The surface that this binder covered in the models ran across the face of a beta sheet and onto the neighbouring loops and helical turns, mixing aromatic and aliphatic side chains with a few charged ones. It belonged to the ribosomal silencing factor RsfS from Verrucomicrobiota, possibly represented here by a single domain.

The target's sequence was: MKKPSGLALAKLCREISLDKKALNPVIIDLRNIASMTDYFVIVSAQSEPQLKAIANALEKTLKDDHGVRPIATDGFPASQWIVVDYGDVLVHIFHETKRKMYALEELWGDAPVIA

The starting minibinder, 94 residues long, was: PERIPVTLEMDIDRKNKRVKIILRSGDKVVEKEFKVKSADLEDMKDDVTEALKELVPELAEKLGTDPGYVGVRVKDGRLVVMILGPGYAVFAVF

This is the structural model for those sequences.
């Protein structure tokens, strides 16, 4: 069985985040826009402990159940923005106030959005 | 959120193992010139990442915003850079 990648990985990241009560997940398809990555997964958390819980759940579940490890993780709970980089998927975990400030989903113009 | 114009310039001198980076937003400029460990792009990626992680917070301070995210990769024989901040995204290939 192949390790998840691309959209399948993005959807799995969304599912894991929702299991940890993340809010308002979106997947942005960047394949025709950005060469850095194929998908953003953007979710909101309501507290710094929840940010940490979502990030930890992603890393643990994907590693333990799917054999998938991130290339890098950036940010920390107090910064209110954690990025988990899986290569073709970048997962953005924001405190909800930071998400509105950054408005990443608004920067990519006509990129397809998958709720 | 208001869109903020940000540009990234990078001059890579592989022969002399030097890189110059300029980040600009209107009249606000931050820059750094440094030696890299080698002309190999994977090694250069690490040096460029460290430089951008210094420069992006410096620009953010001048803009009055939170610091952004920096991602640098080697992809298809090129250095690919992404910087994300409040109201801006920079995407560049070198």
């Amino acid at each position: 069985m192949k390790k998840p990648s691309g959209l399948a990985l993005a959807k799995l990241c969304r599912e894991i985040s929702l299991d940890k009560k993340a809010l308002n997940p979106v997947i942005i398809d960047l394949r025709n826009i950005a060469s850095m990555t194929d998908y953003f997964v953007i979710v909101s958390a309501q507290s710094e402990p929840q940010l940490k819980a979502i990030a930890n759940a992603l890393e643990k579940t994907l590693k333990d159940d799917h054999g998938v490890r991130p290339i890098a993780t950036d940010g920390f709970p107090a910064s209110q923005w954690i990025v988990v980089d899986y290569g073709d998927v970048l997962v953005h975990i924001f405190h909800e106030t930071k998400r509105k400030m950054y408005a990443l989903e608004e920067l990519w113009g006509d990129a397809p959005v998958i709720a | 959120p208001e869109r903020i114009p940000v540009t990234l310039e990078m001059d890579i001198d592989r022969k002399n193992k030097r890189v110059k980076i300029i980040l600009r937003s209107g009249d606000k400029v931050v820059e750094k010139e440094f030696k890299v460990k080698s002309a190999d792009l994977e090694d250069m990626k690490d040096d460029v990442t460290e430089a951008l992680k210094e420069l992006v917070p410096e620009l953010a301070e001048k803009l009055g915003t939170d610091p952004g995210y920096v991602g640098v990769r080697v992809k298809d024989g090129r250095l690919v850079v992404m910087i994300l901040g409040p109201g801006y995204a920079v995407f560049a290939v070198f």

All the structures were computed, and every change in binding was a prediction rather than a measurement. Each candidate was made from the working design, the best one up to that point, and compared with it.

The first candidate carried p.Arg3Gln, in a binder loop where the arginine rested against the target's Leu107. Binding was predicted to stay about the same. Glutamine kept that contact, suggesting that it needed only the nonpolar stem the two side chains share. Arg3 stayed.

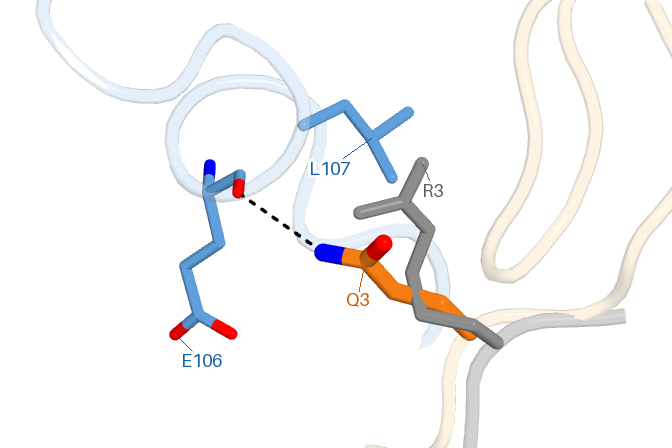
The p.Arg3Gln site with the target's Glu106 and Leu107, showing the old side chain in gray, the new one in orange and target residues in blue. The close-ups each come from a single predicted structure, whose polar contacts are dashed; only those that persist from model to model count as bonds in the text.

Next came p.Ala89Ile, on the binder's sixth strand, where alanine touched the target's Trp108. This made no real difference to predicted binding. Isoleucine reached the target's Leu107 as well, while binder Lys75 lost its hydrogen bond to the backbone of target Ser35. There was apparently room for extra bulk but little reward for it, and alanine was retained.

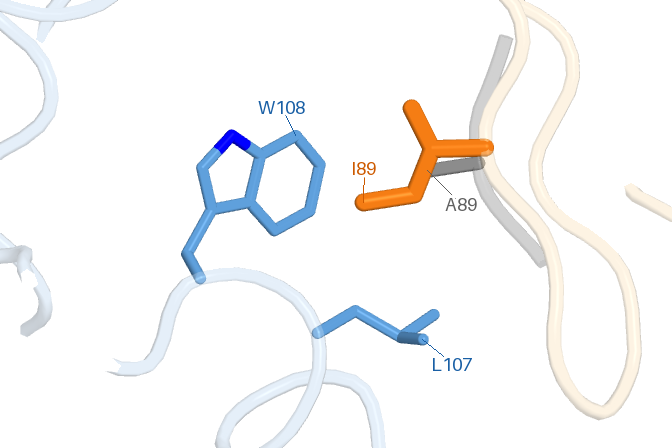
The p.Ala89Ile replacement beside the target's Leu107 and Trp108.

On the fourth strand, p.Tyr69His replaced a ring that lay against the target's Asp74, Trp81, Val83 and Leu90. The replacement was predicted to impair binding severely. Histidine formed a hydrogen bond to Asp74 but no longer reached Leu90, and elsewhere the binder's Asp66 and Pro67 let go of target Tyr102. A smaller, more polar ring probably covered this largely hydrophobic patch poorly, so tyrosine remained.

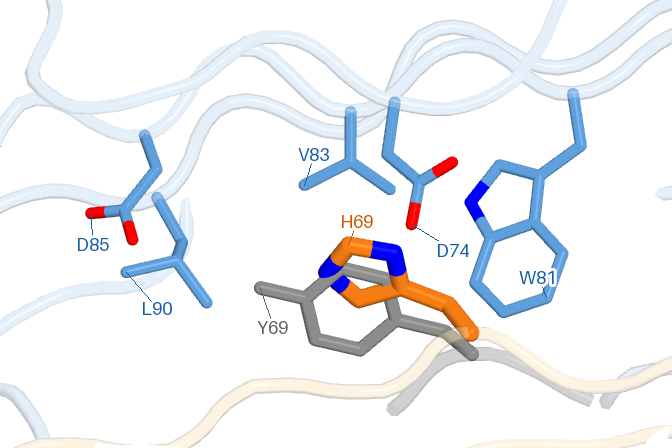
Binder position 69 in p.Tyr69His, with the target's Asp74, Trp81, Val83 and Leu90.

One candidate combined p.Lys75Ala with p.Leu84Ile. The lysine had hydrogen-bonded to the backbone of target Ser35, and the leucine, on the fifth strand, had nestled among the target's Phe40, Trp81, Leu104 and Trp108. Together they were predicted to impair binding. Alanine made no lasting contact, and isoleucine lost both tryptophans. Binder residues 66 and 69 also found new partners, and the hold on target Tyr102 loosened. Isoleucine branches nearer the backbone and may have fitted less well, but the two effects could not be separated. Neither replacement was kept.

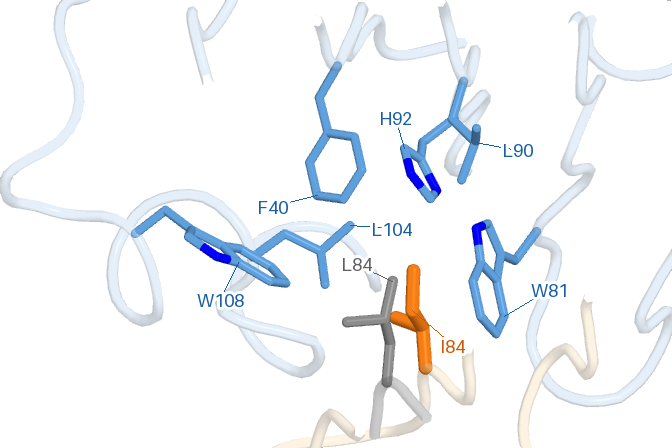
The p.Leu84Ile replacement among the target's Phe40, Trp81, Leu104 and Trp108.

With p.Arg73Lys, the change fell on a fourth-strand arginine that formed a salt bridge with the target's Asp85 and hydrogen bonds to the backbone of its Met36 and Gly87. Predicted binding was essentially unchanged. Lysine preserved those hydrogen bonds but lost the salt bridge, which therefore seemed dispensable. The working design kept arginine.

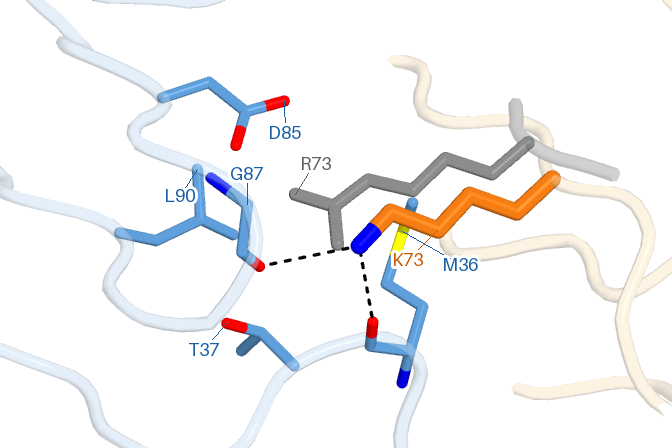
The p.Arg73Lys site with the target's Met36, Asp85 and Gly87.

In a binder loop, p.Asp66Pro removed an aspartate that paired with the target's Lys98 and leaned on its Tyr102. This was predicted to improve binding. Proline gave up the salt bridge and settled against both Met101 and Tyr102 of the target. An exposed ion pair often earns little in competition with water, so covering these nonpolar side chains was plausibly the better bargain. This candidate became the working design.

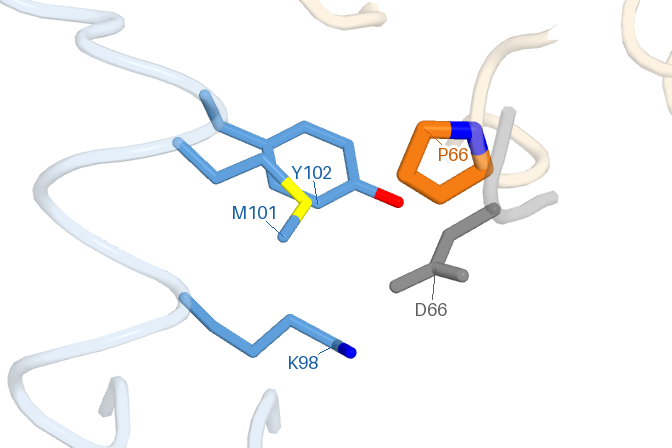
The p.Asp66Pro replacement near the target's Lys98, Met101 and Tyr102.

The following candidate paired p.Leu84Tyr with p.Phe91Tyr. In the working design, Leu84 touched the target's Phe40, Leu104 and Trp108, while Phe91, on the sixth strand, touched its Ala34 and Trp108. The pair was predicted to impair binding and was set aside. Tyr84 added contacts with target Trp81 and His92, Tyr91 traded Trp108 for Ser35, and binder Met82 came away from target Phe40. Crowding or a poorly accommodated hydroxyl could have been responsible, at either position.

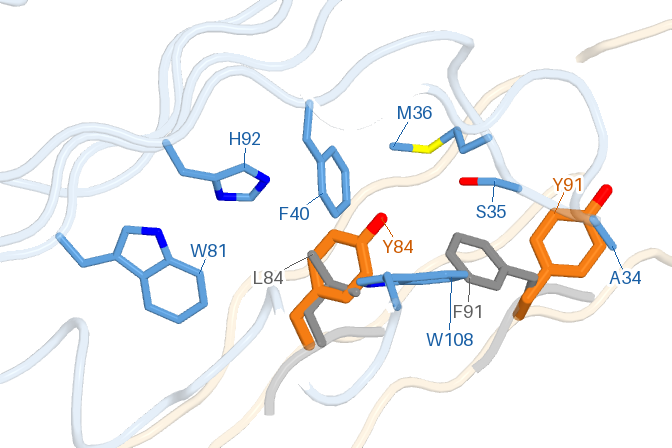
The p.Leu84Tyr and p.Phe91Tyr replacements with the target's Ala34, Phe40, Trp81, His92 and Trp108.

Then p.Leu84Val shortened the same leucine, with its contacts to the target's Phe40, Leu104 and Trp108, and changed nothing else. The prediction was that this would impair binding. Valine reached only Leu104, probably leaving unfilled space beside the aromatic rings. Leucine stayed in place.

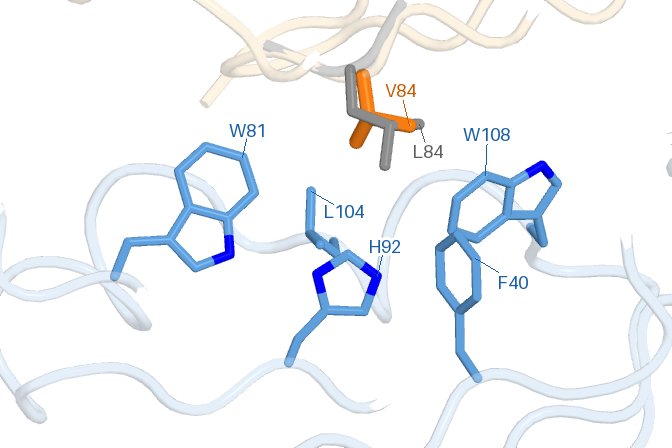
Binder position 84 in p.Leu84Val, facing the target's Phe40, Leu104 and Trp108.

Earlier on that strand, p.Val80Leu enlarged a side chain that lay against the target's Ser35 and Met36. It was predicted to leave binding much as it was. Leucine held Met36 but not Ser35, and the binder also lost the Lys75 hydrogen bond and the contact between Leu84 and target Trp108. Either aliphatic residue seemed acceptable here, and the working design did not change.

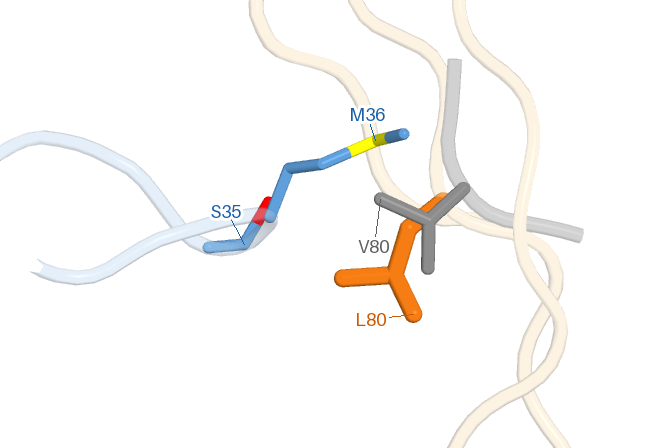
The p.Val80Leu replacement beside the target's Ser35 and Met36.

Another candidate joined p.Arg3Gln to p.Pro66Glu, altering the arginine on target Leu107 and the proline on target Met101 and Tyr102. The combination was predicted to impair binding. Gln3 only grazed Leu107, while Glu66 restored the salt bridge to target Lys98 at the expense of both proline contacts. Since p.Arg3Gln alone had been neutral in the starting design, glutamate was the likelier cause, consistent with a preference for nonpolar contact at position 66. Both replacements were dropped.

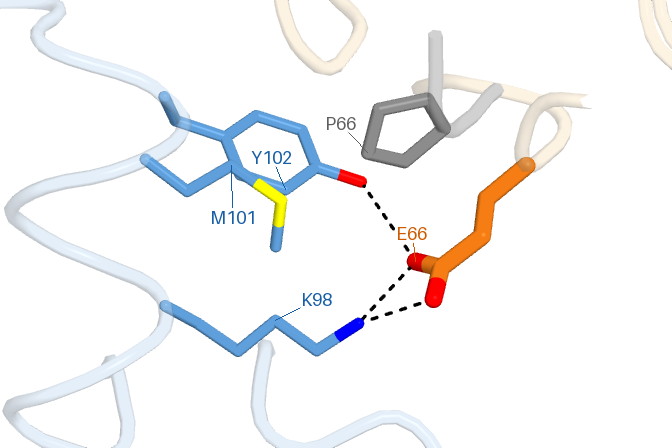
The p.Pro66Glu site with the target's Lys98, Met101 and Tyr102.

With p.Leu84Ala, the leucine that met the target's Phe40, Leu104 and Trp108 was cut back to a methyl group. The modelled effect was to impair binding greatly. Alanine merely brushed target Trp81 and Leu104, and more distant hydrogen bonds to the target's Tyr102 and Ser35 disappeared. The progression from leucine through valine to alanine suggested that this hydrophobic hollow needed filling, although the tyrosine candidate had shown that more bulk did not guarantee a gain. Leu84 was retained.

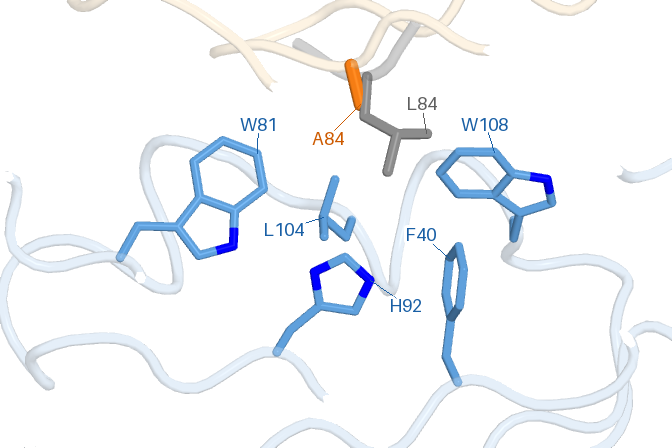
The p.Leu84Ala replacement with the target's Phe40, Trp81, Leu104 and Trp108.

Next, p.Gly71Leu was made together with p.Val80Leu. The glycine, on the fourth strand, had scarcely touched the target's Met36, and the valine had rested on its Ser35 and Met36. These replacements were predicted to improve binding. Leu71 packed against the target's Met36 and Leu90, while Leu80 kept the valine's partners. Because p.Val80Leu alone had been neutral, the gain probably came from placing a hydrophobic side chain where there had been none, though the leucines may have cooperated. Both entered the working design.

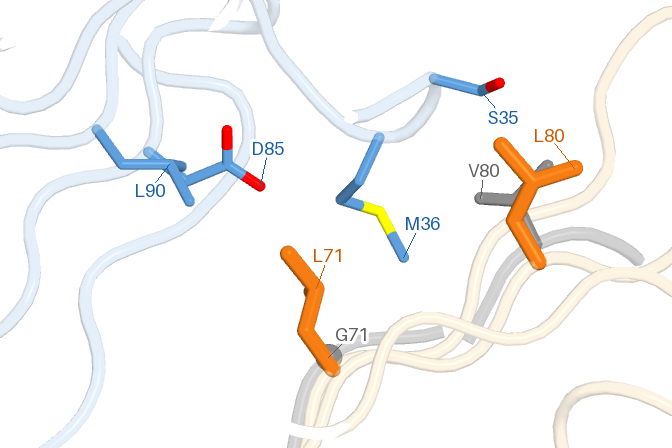
The p.Gly71Leu and p.Val80Leu replacements with the target's Ser35, Met36 and Leu90.

On the sixth strand, p.Tyr88Ala removed a ring that had only a glancing contact with the target's Leu107. This was predicted to impair binding sharply. Alanine was just as marginal at the interface, so direct contacts did not explain the result. Binder Pro66 lost target Tyr102 and binder Met82 lost target Phe40, hinting that the tyrosine supported the binder's own shape. It was kept.

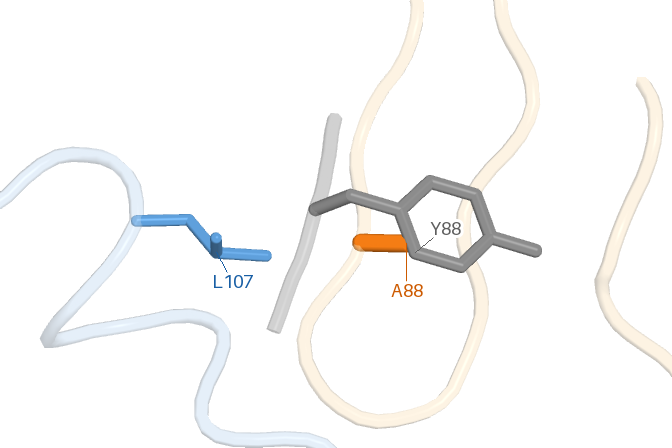
The p.Tyr88Ala site near the target's Leu107.

Back in the loop, p.Pro66Val exchanged the proline lying on the target's Met101 and Tyr102 for another small nonpolar residue. The exchange was predicted to improve binding. Valine touched the same partners, while binder Tyr69 gained a hydrogen bond to target Asp74 and binder Arg73 lost one to the backbone of target Met36. Valine may have preserved the hydrophobic contact while letting the loop settle more comfortably. The working design now carried Val66.

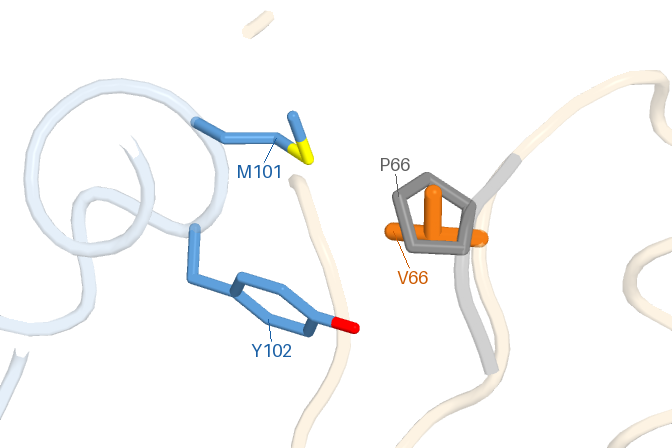
The p.Pro66Val replacement against the target's Met101 and Tyr102.

Its neighbour was changed by p.Pro67Leu, at a proline whose backbone hydrogen-bonded to the target's Tyr102. Here the replacement was predicted to impair binding. The bond survived, and binder Arg73 regained its bond to target Met36, so the contacts offered no explanation. Proline's rigidity may have helped shape the loop at this position, and it stayed.

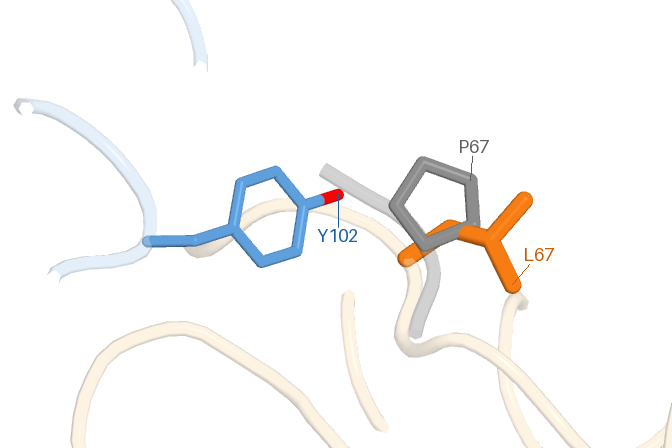
Binder position 67 in p.Pro67Leu, beside the target's Tyr102.

A further candidate combined p.Tyr88Phe with p.Phe91Tyr. Tyr88 had only skimmed the target's Leu107, whereas Phe91 by then lay against its Ala34, Met36 and Trp108. Removing one hydroxyl and adding another was predicted to impair binding markedly. Phe88 remained peripheral, Tyr91 lost Ala34, and the binder's hydrogen bonds to target Tyr102 and Asp74 vanished. Both candidates containing Tyr91 had fared poorly, but so had the other change at position 88, and neither replacement could be singled out. Both were discarded.

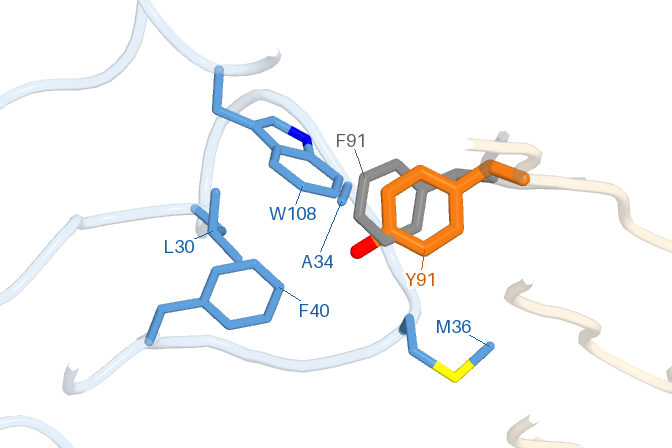
The p.Phe91Tyr replacement with the target's Ala34, Met36 and Trp108.

With p.Phe91Lys, the ring touching the target's Ala34, Met36 and Trp108 gave way to a flexible, charged chain. A large impairment of binding was predicted. Lysine kept only Trp108, and the hydrogen bonds to target Tyr102 and Asp74 were again lost. This nonpolar patch probably suited a plain aromatic ring better than a polar tip, a reading that also fitted the tyrosine candidates. Phenylalanine remained.

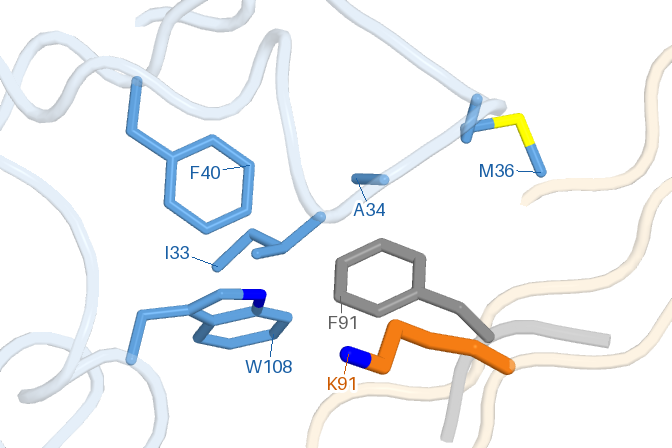
The p.Phe91Lys site with the target's Ala34, Met36 and Trp108.

The best design overall thus differed from the start by p.Asp66Val, p.Gly71Leu and p.Val80Leu. It was predicted to improve binding greatly over the starting design, and its modelled interface was confident.

Its sequence was: PERIPVTLEMDIDRKNKRVKIILRSGDKVVEKEFKVKSADLEDMKDDVTEALKELVPELAEKLGTVPGYVLVRVKDGRLLVMILGPGYAVFAVF

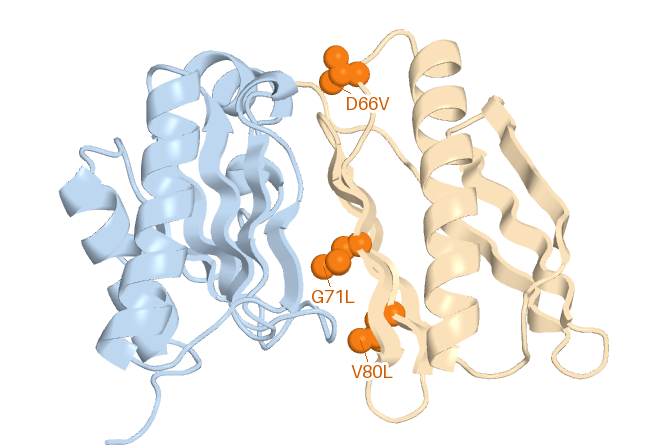
The whole final complex, with the target in pale blue, the binder in pale orange and side chains that differ from the start as orange spheres.

What the predictions favored against this target was well-fitted hydrophobic coverage. They favored leucine at binder position 84, among the target's Phe40, Leu104 and Trp108, and phenylalanine at 91, against its Ala34, Met36 and Trp108. Position 69 did better with tyrosine than histidine, ultimately covering target Trp81 and Val83 while hydrogen-bonding to Asp74. Leucine at 71, tested only alongside Leu80, suited the target's Met36 and Leu90. A small nonpolar residue at 66, valine most of all, suited its Met101 and Tyr102. The binder's Pro67 and Tyr88 were also worth preserving, perhaps for structural reasons, whereas positions 3, 73, 80 and 89 tolerated the alternatives tried.

The predictions argued against shrinking Leu84, Tyr69 or Tyr88, against putting a charge at 91, and against sacrificing nonpolar contact at 66 for a salt bridge to the target's Lys98.